# Reading a Nanobody Interface on Ribosomal Protein bL9

Target, large ribosomal subunit protein bL9: MKVLLLEDVKNLGKAGEVCEVKDGYGNNFLIANQKAKLATNEVINKYKAEVKKKAEKEALEKAQKLQMVETLQTITLTIHKKVGANGSLFGAITKEEITERLKEQHASLNLDKKDIELKHPIKSTGIYEIEVKLGSGVVGVFKIDVVAE

Starting nanobody (VHH): AVQLQASGGGFVQPGGSLRLSCAASGFTDNNYGMGWFRQAPGKEREFVSYISSSGGITYYADSVKGRFTISRDNSKNTVYLQMNSLRAEDTATYYCAKVGKPGPINTEDNVDYWGQGTQVTVSS

Predicted starting complex, target first:
């Protein structure tokens, strides 16, 4: 019998390949465990359509992340902080505060605190670069402006 | 040895243009930000412009925003400052700087290395 593999099967083939197998192995192991389907024209065409749709979805998601990188480069987020006698911030800036200010000034970005990368503590006024993890290894950067109250 | 070599200064009339260059050598990589600062006679050195290691982030002092453009060519390890619509108050010695220390990008405190200055004089 011919079967369409839905996953990689050791010593047989890769997902998407049509393989000839003995009926017992195909029915009682591969199909029964949802590792394969009977390789009819309908099954093969449906699988190909699903793979194409998934690839299109992944391409769209990547394009959206790259657009976010470009958008972030244009942004400067303003944060007002009290300073101590020596000019240092009276409290360090946190991911939570950055996220909250982003929601106030740039609500369309829809970023979470977990996406913000804060490699070095922010302890003084000035302009800082802030990294954002957008998934799939994509990293964006935006600016913050820490201003004394 | 690490070097930052600034060039491109000169004498120009108000409204004119100059392009400064800063060539970096002796660094092990180019994974650092670069900045331009300037010092007029009798004044403190002030921030002019910053560019990130990738070139994706730029920042300008308010006094030069819209007139100056910073850029970089990492294949040549060179940073540029295009200065347009120059004014008498732009007269200063211009310094390029490597920004490699943690902290804000618009201060001298985070500068690792300074280049030699190049003189810009804007006068009628």

The site centres on the target strands Gly126–Glu129 and Val141–Lys143, bordered by His120 in a loop and Gln73 in a helix. The binder reaches it with CDR2 and CDR3. Residues are numbered sequentially along each chain, without an antibody numbering scheme.

All structures and outcomes here are computed predictions, unconfirmed by experiment. Each variant is compared with the parent sequence, meaning the best design up to that point.

## 1. Y50N

Problem: The binder's Tyr50, in CDR2, lies against target Glu129 and hydrogen-bonds to it. Can a smaller polar residue, asparagine, do this job?

Solution: The variant ranks worse, and the model cannot place it reliably. Asparagine can donate a hydrogen bond, but probably lacks the reach.

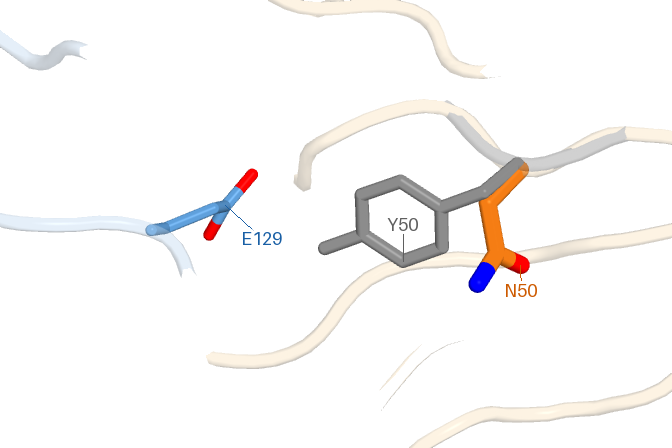
Y50N laid onto the parent's pose near Glu129, with the old side chain gray, the new one orange and target residues blue. Throughout, dashed lines are the polar contacts of just the one model drawn; the discussion ignores those that don't recur across predictions.

## 2. Y59F

Problem: Tyr59 in CDR2 rests on target Ile127. What happens when phenylalanine removes its hydroxyl?

Solution: The change is predicted to be tolerated, but brings no gain and is not kept. Phe59 still meets Ile127, suggesting that the hydroxyl contributes little.

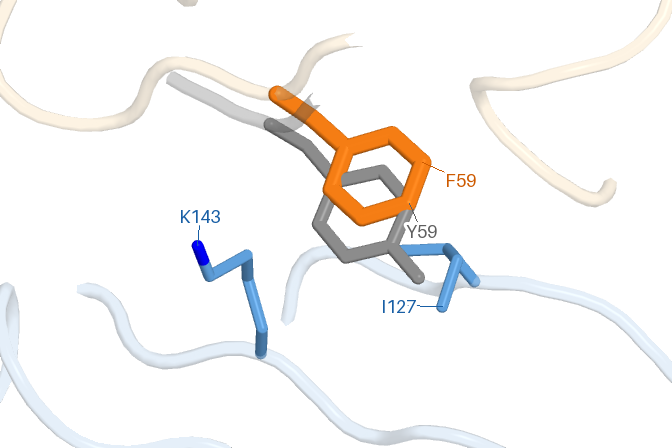
Y59F beside target Ile127 and Lys143.

## 3. G103N

Problem: Gly103 in CDR3 only grazes target Tyr128. What does an asparagine side chain do here?

Solution: The modelled interface deteriorates, and no dependable pose emerges. There may be little room for a side chain, or the loop may need backbone angles that favor glycine.

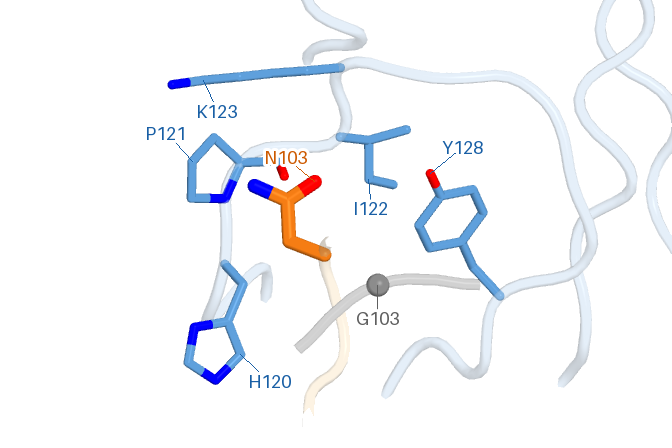
G103N laid onto the parent's pose, with target His120, Pro121, Ile122, Lys123 and Tyr128.

## 4. P102I

Problem: Pro102 in CDR3 sits against target His120. How does isoleucine, larger and without the ring, compare?

Solution: It scores below the parent sequence. Its placement is uncertain, so contacts offer no explanation, though hydrophobic bulk may be ill suited beside this polar loop residue.

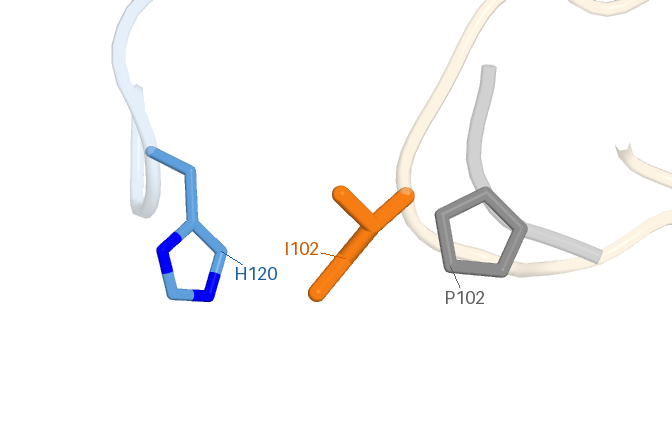
P102I next to target His120.

## 5. Y50V

Problem: Valine offers a compact hydrophobic surface. Can it stand in for the binder's Tyr50 against target Glu129?

Solution: By the model, this variant is less likely to bind, and its position is unresolved. Valine is short and has no side-chain donor, so it presumably gives up both packing and the hydrogen bond.

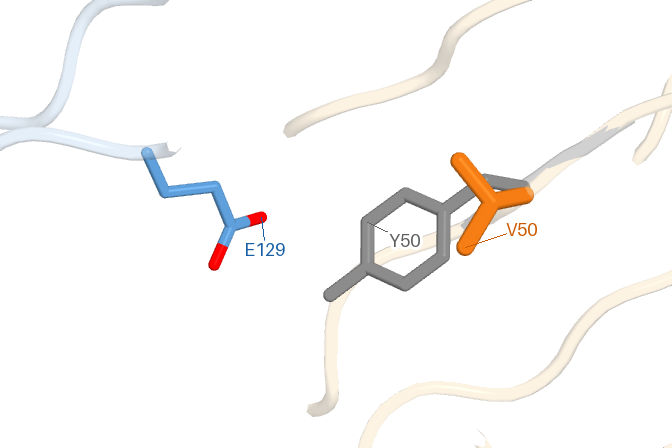
Y50V overlaid on the parent's pose near target Glu129.

## 6. Y50K

Problem: Target Glu129, the partner of the binder's Tyr50, is negatively charged. What if it faces a positive lysine?

Solution: The change is predicted to be damaging, with no trustworthy pose. A salt bridge is possible in principle, but flexible lysine may not hold its donor in place as a rigid ring does.

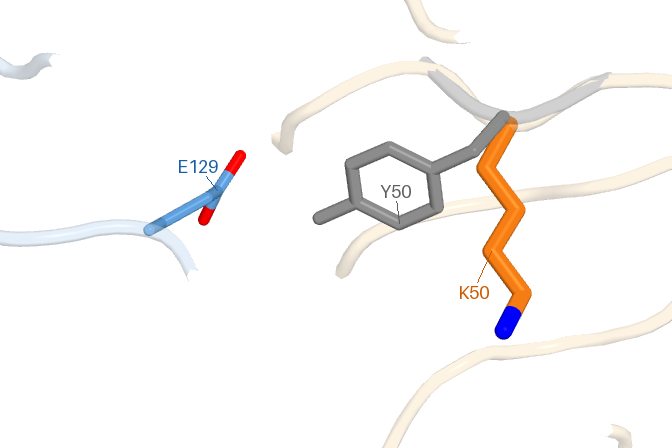
Y50K overlaid on the parent's pose near target Glu129.

## 7. I57L

Problem: Ile57 in CDR2 contacts target Gln73, Val141 and Lys143. Leucine has the same atoms but branches farther from the backbone. Does that matter?

Solution: The variant ranks better and becomes the parent sequence. Leu57 keeps Val141 and Lys143 and trades Gln73 for Phe142. Its shape probably fits this strand more closely, including the nonpolar stem of the lysine.

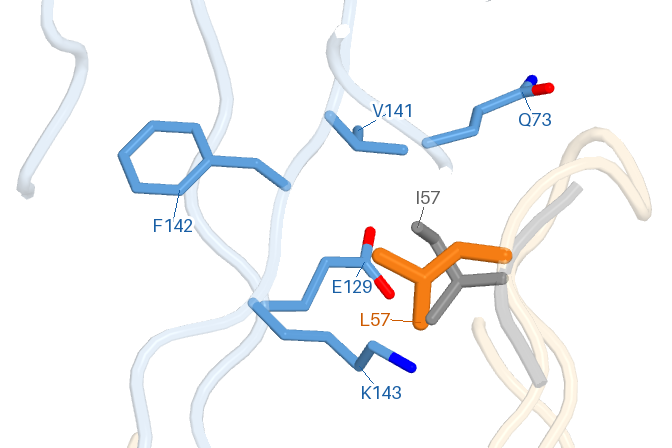
I57L among target Gln73, Glu129, Val141, Phe142 and Lys143.

## 8. P102T

Problem: The binder's Pro102 leans on target His120. What follows from putting a small, polar threonine there?

Solution: The modelled interface improves greatly, and P102T joins I57L in the parent sequence. Thr102 touches the same histidine, so the contacts do not explain the gain. Since isoleucine also removes the ring yet ranks worse, threonine's smaller size or its hydroxyl may be what suits the loop.

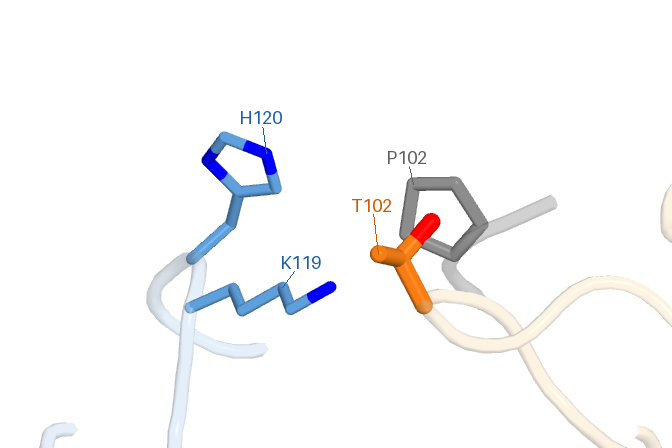
P102T with target Lys119 and His120.

## 9. I105V

Problem: Ile105 in CDR3 packs against target Ile127, and their backbones share a hydrogen bond. What is the effect of valine, one carbon shorter?

Solution: The variant scores far below the parent sequence. Val105 keeps both interactions, while the binder's Leu57 leaves target Phe142 and picks up Gln73 and Glu129. Looser packing may shift how the binder sits, although the contacts hardly account for so large a loss.

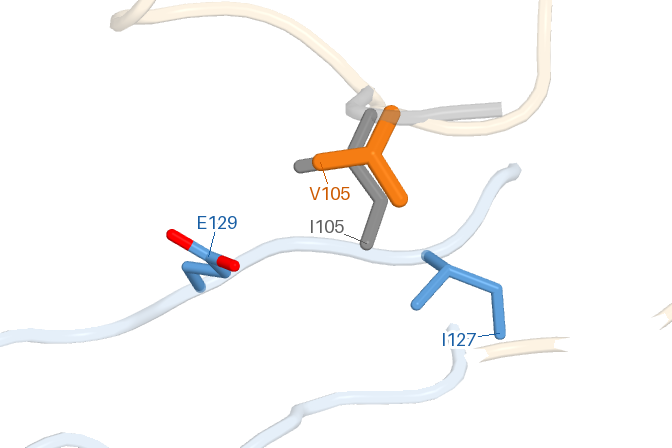
I105V beside target Ile127 and Glu129.

## 10. L57D

Problem: The binder's Leu57 covers target Val141, Phe142 and Lys143. How does a negative aspartate fare near that lysine?

Solution: It ranks far worse, and the model settles on no convincing arrangement. Stripping water from a carboxylate over a largely nonpolar patch likely costs more than the lysine could repay.

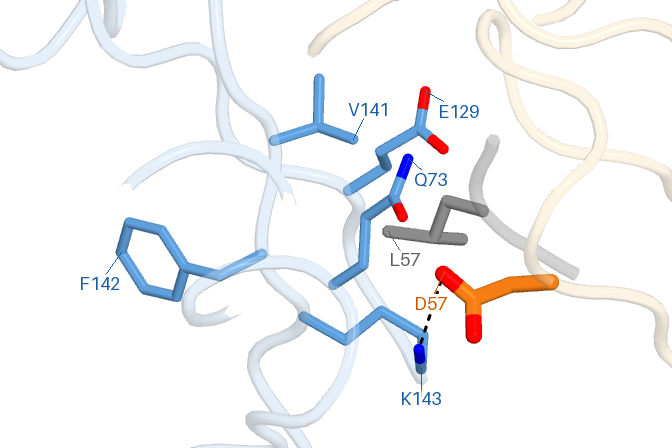
L57D with target Gln73, Glu129, Val141, Phe142 and Lys143.

## 11. T58V

Problem: Thr58 in CDR2 hydrogen-bonds through its backbone to target Lys143. What if valine swaps its hydroxyl for a methyl group?

Solution: The ranking is about the same, and the parent sequence keeps threonine. Val58 only brushes Lys143, while the binder's Thr102 gains contact with target Lys119. The hydrogen bond may be dispensable, or the new contact may compensate.

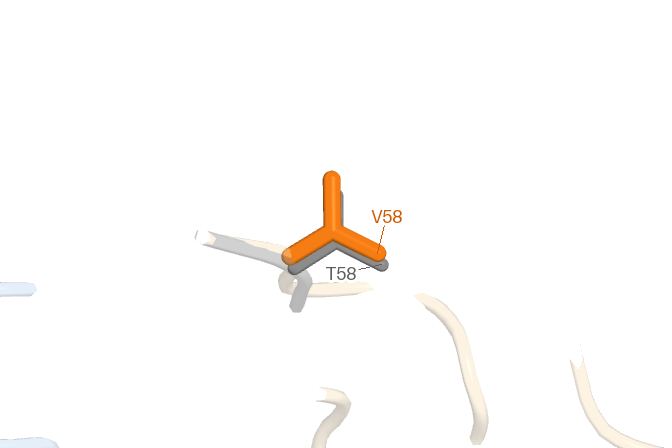
T58V, with no target residue near enough to be drawn.

## 12. P104V

Problem: Pro104 in CDR3 nestles against target Gly126 and Tyr128. Can valine, similar in size, take its place?

Solution: The model judges this variant less likely to bind. The nanobody adopts a different pose, with Val104 on target Lys62 and Leu66. Proline's ring plausibly shapes the loop for the original site.

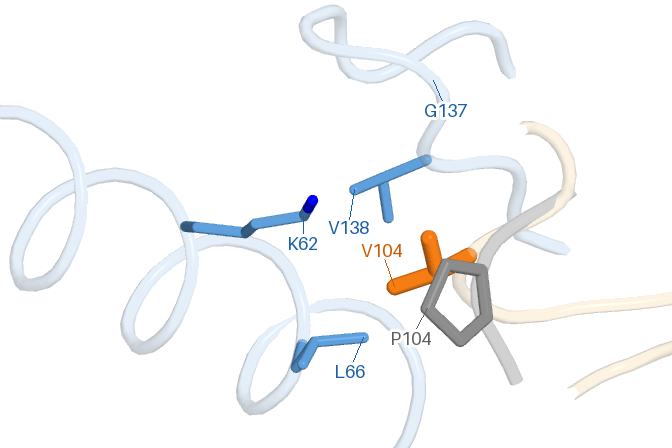
P104V with the old binder laid onto the new pose, near target Lys62, Leu66, Gly137 and Val138.

## 13. Y50F

Problem: The binder's Tyr50 both packs against target Glu129 and hydrogen-bonds to it. Is the ring alone, as phenylalanine, enough?

Solution: The change is predicted to be severely damaging and leaves the pose in doubt. Only the hydroxyl is removed, which points to its bond with Glu129. Together with asparagine, valine and lysine, this suggests a need for a donor held firmly at tyrosine's length.

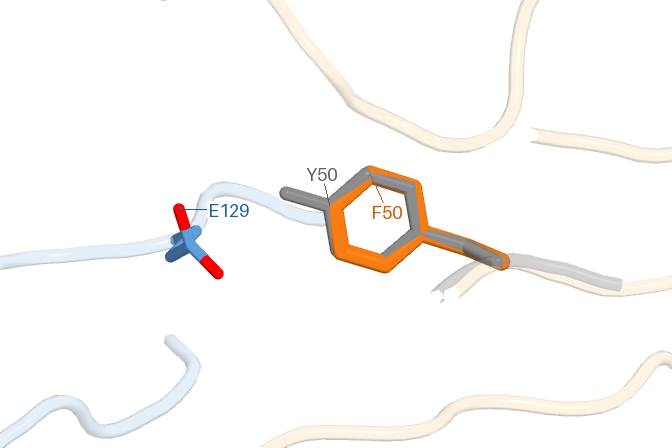
Y50F facing target Glu129.

## 14. G103D

Problem: The binder's Gly103 makes only glancing contact with target Tyr128. What does a charged aspartate bring?

Solution: The modelled interface deteriorates sharply, with no reliable placement. Neutral asparagine also ranks worse, so crowding or backbone strain is a likely shared cause, perhaps aggravated here by charge.

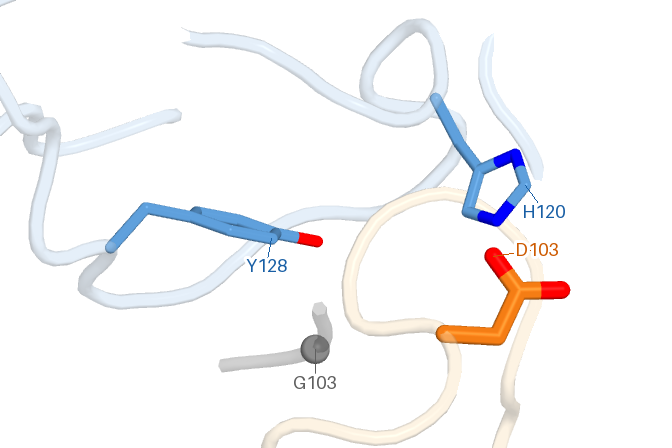
G103D laid onto the parent's pose near target His120 and Tyr128.

## 15. T107H

Problem: Thr107 in CDR3 has no consistent contact with the target. Does a larger histidine make a difference?

Solution: The change is predicted to be advantageous and enters the parent sequence. His107 lightly touches target Thr125 and Gly126, while the binder's Thr102 loses contact with His120. Such faint contacts explain little, though a small adjustment of the loop may contribute.

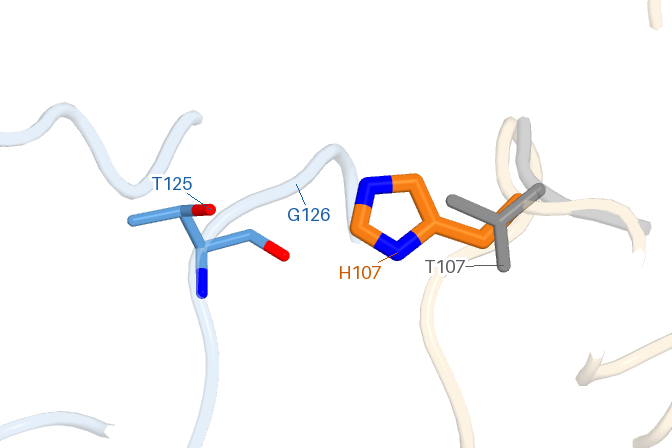
T107H beside target Thr125 and Gly126.

## 16. L57P

Problem: The binder's Leu57 lies along target Val141, Phe142 and Lys143. How does proline, also nonpolar but cyclic, compare?

Solution: It scores below the parent sequence. Pro57 touches only target Gln73, and the binder's Thr58 loses its backbone hydrogen bond to Lys143. Proline probably cannot cover the patch and may also bend CDR2 away from it.

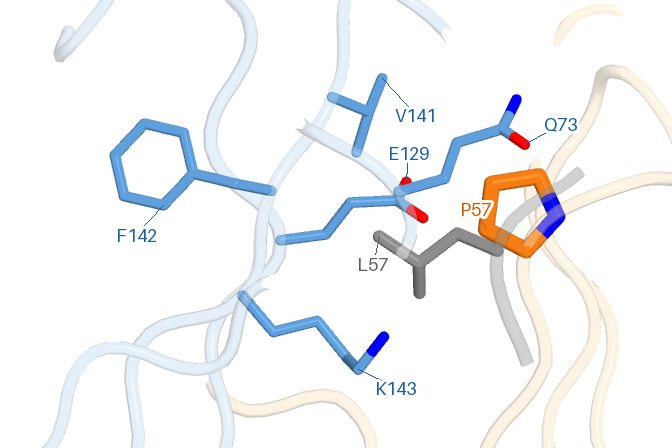
L57P among target Gln73, Glu129, Val141, Phe142 and Lys143.

## 17. I105Y

Problem: The binder's Ile105 meets target Ile127 through packing and a backbone hydrogen bond. What happens with tyrosine's broad aromatic ring?

Solution: By the model, the variant is much less likely to bind, and no clear pose is found. The ring may be too bulky to let the backbones pair. With valine also far worse, the position appears to need a close fit in size and shape.

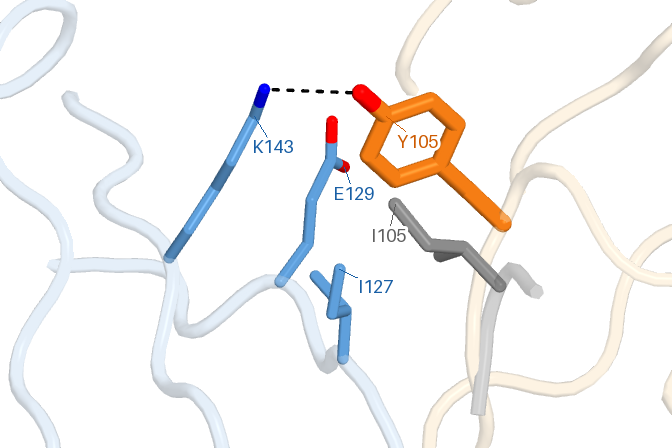
I105Y with target Ile127, Glu129 and Lys143.

## 18. Y59V

Problem: In the current parent sequence, Tyr59 contacts target Ile127 and Lys143. What if it shrinks to valine?

Solution: The variant scores about level and is not carried forward. Val59 loses Lys143 but keeps Ile127. As with phenylalanine, a nonpolar contact there seems sufficient.

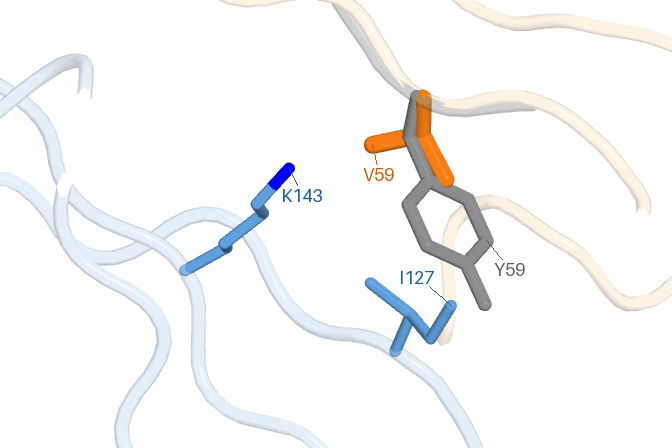
Y59V beside target Ile127 and Lys143.

## What this target wants from a binder

The best design carries I57L + P102T + T107H. It ranks far better than the start, and its predicted interface is moderately confident.

Final sequence: AVQLQASGGGFVQPGGSLRLSCAASGFTDNNYGMGWFRQAPGKEREFVSYISSSGGLTYYADSVKGRFTISRDNSKNTVYLQMNSLRAEDTATYYCAKVGKTGPINHEDNVDYWGQGTQVTVSS

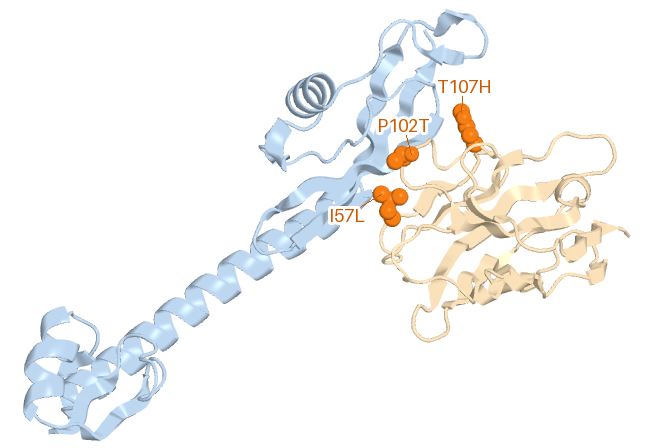
The whole final complex, with the target pale blue, the binder pale orange and the side chains of I57L + P102T + T107H as orange spheres.

The predictions favor a CDR3 that runs along the target strand around Ile127. The binder's Ile105 and Asn106 both pack against that residue and hydrogen-bond to its backbone, although Asn106 is never varied. Just before them, Gly103 and Pro104 probably set the loop's shape, with the proline resting on target Gly126 and Tyr128. Threonine is favored at binder position 102 and histidine at 107, for reasons the contacts leave unclear.

In CDR2, the predictions favor tyrosine at 50, hydrogen-bonded to target Glu129, and leucine at 57, covering target Val141 to Lys143. Binder positions 58 and 59 are more forgiving: valine is tolerated at either, and phenylalanine at 59.

The predictions argue against replacing the binder's Tyr50, even with phenylalanine, and against aspartate or proline at 57. In CDR3, they disfavor isoleucine at 102, asparagine or aspartate at 103, valine at 104, and either shrinking Ile105 to valine or enlarging it to tyrosine.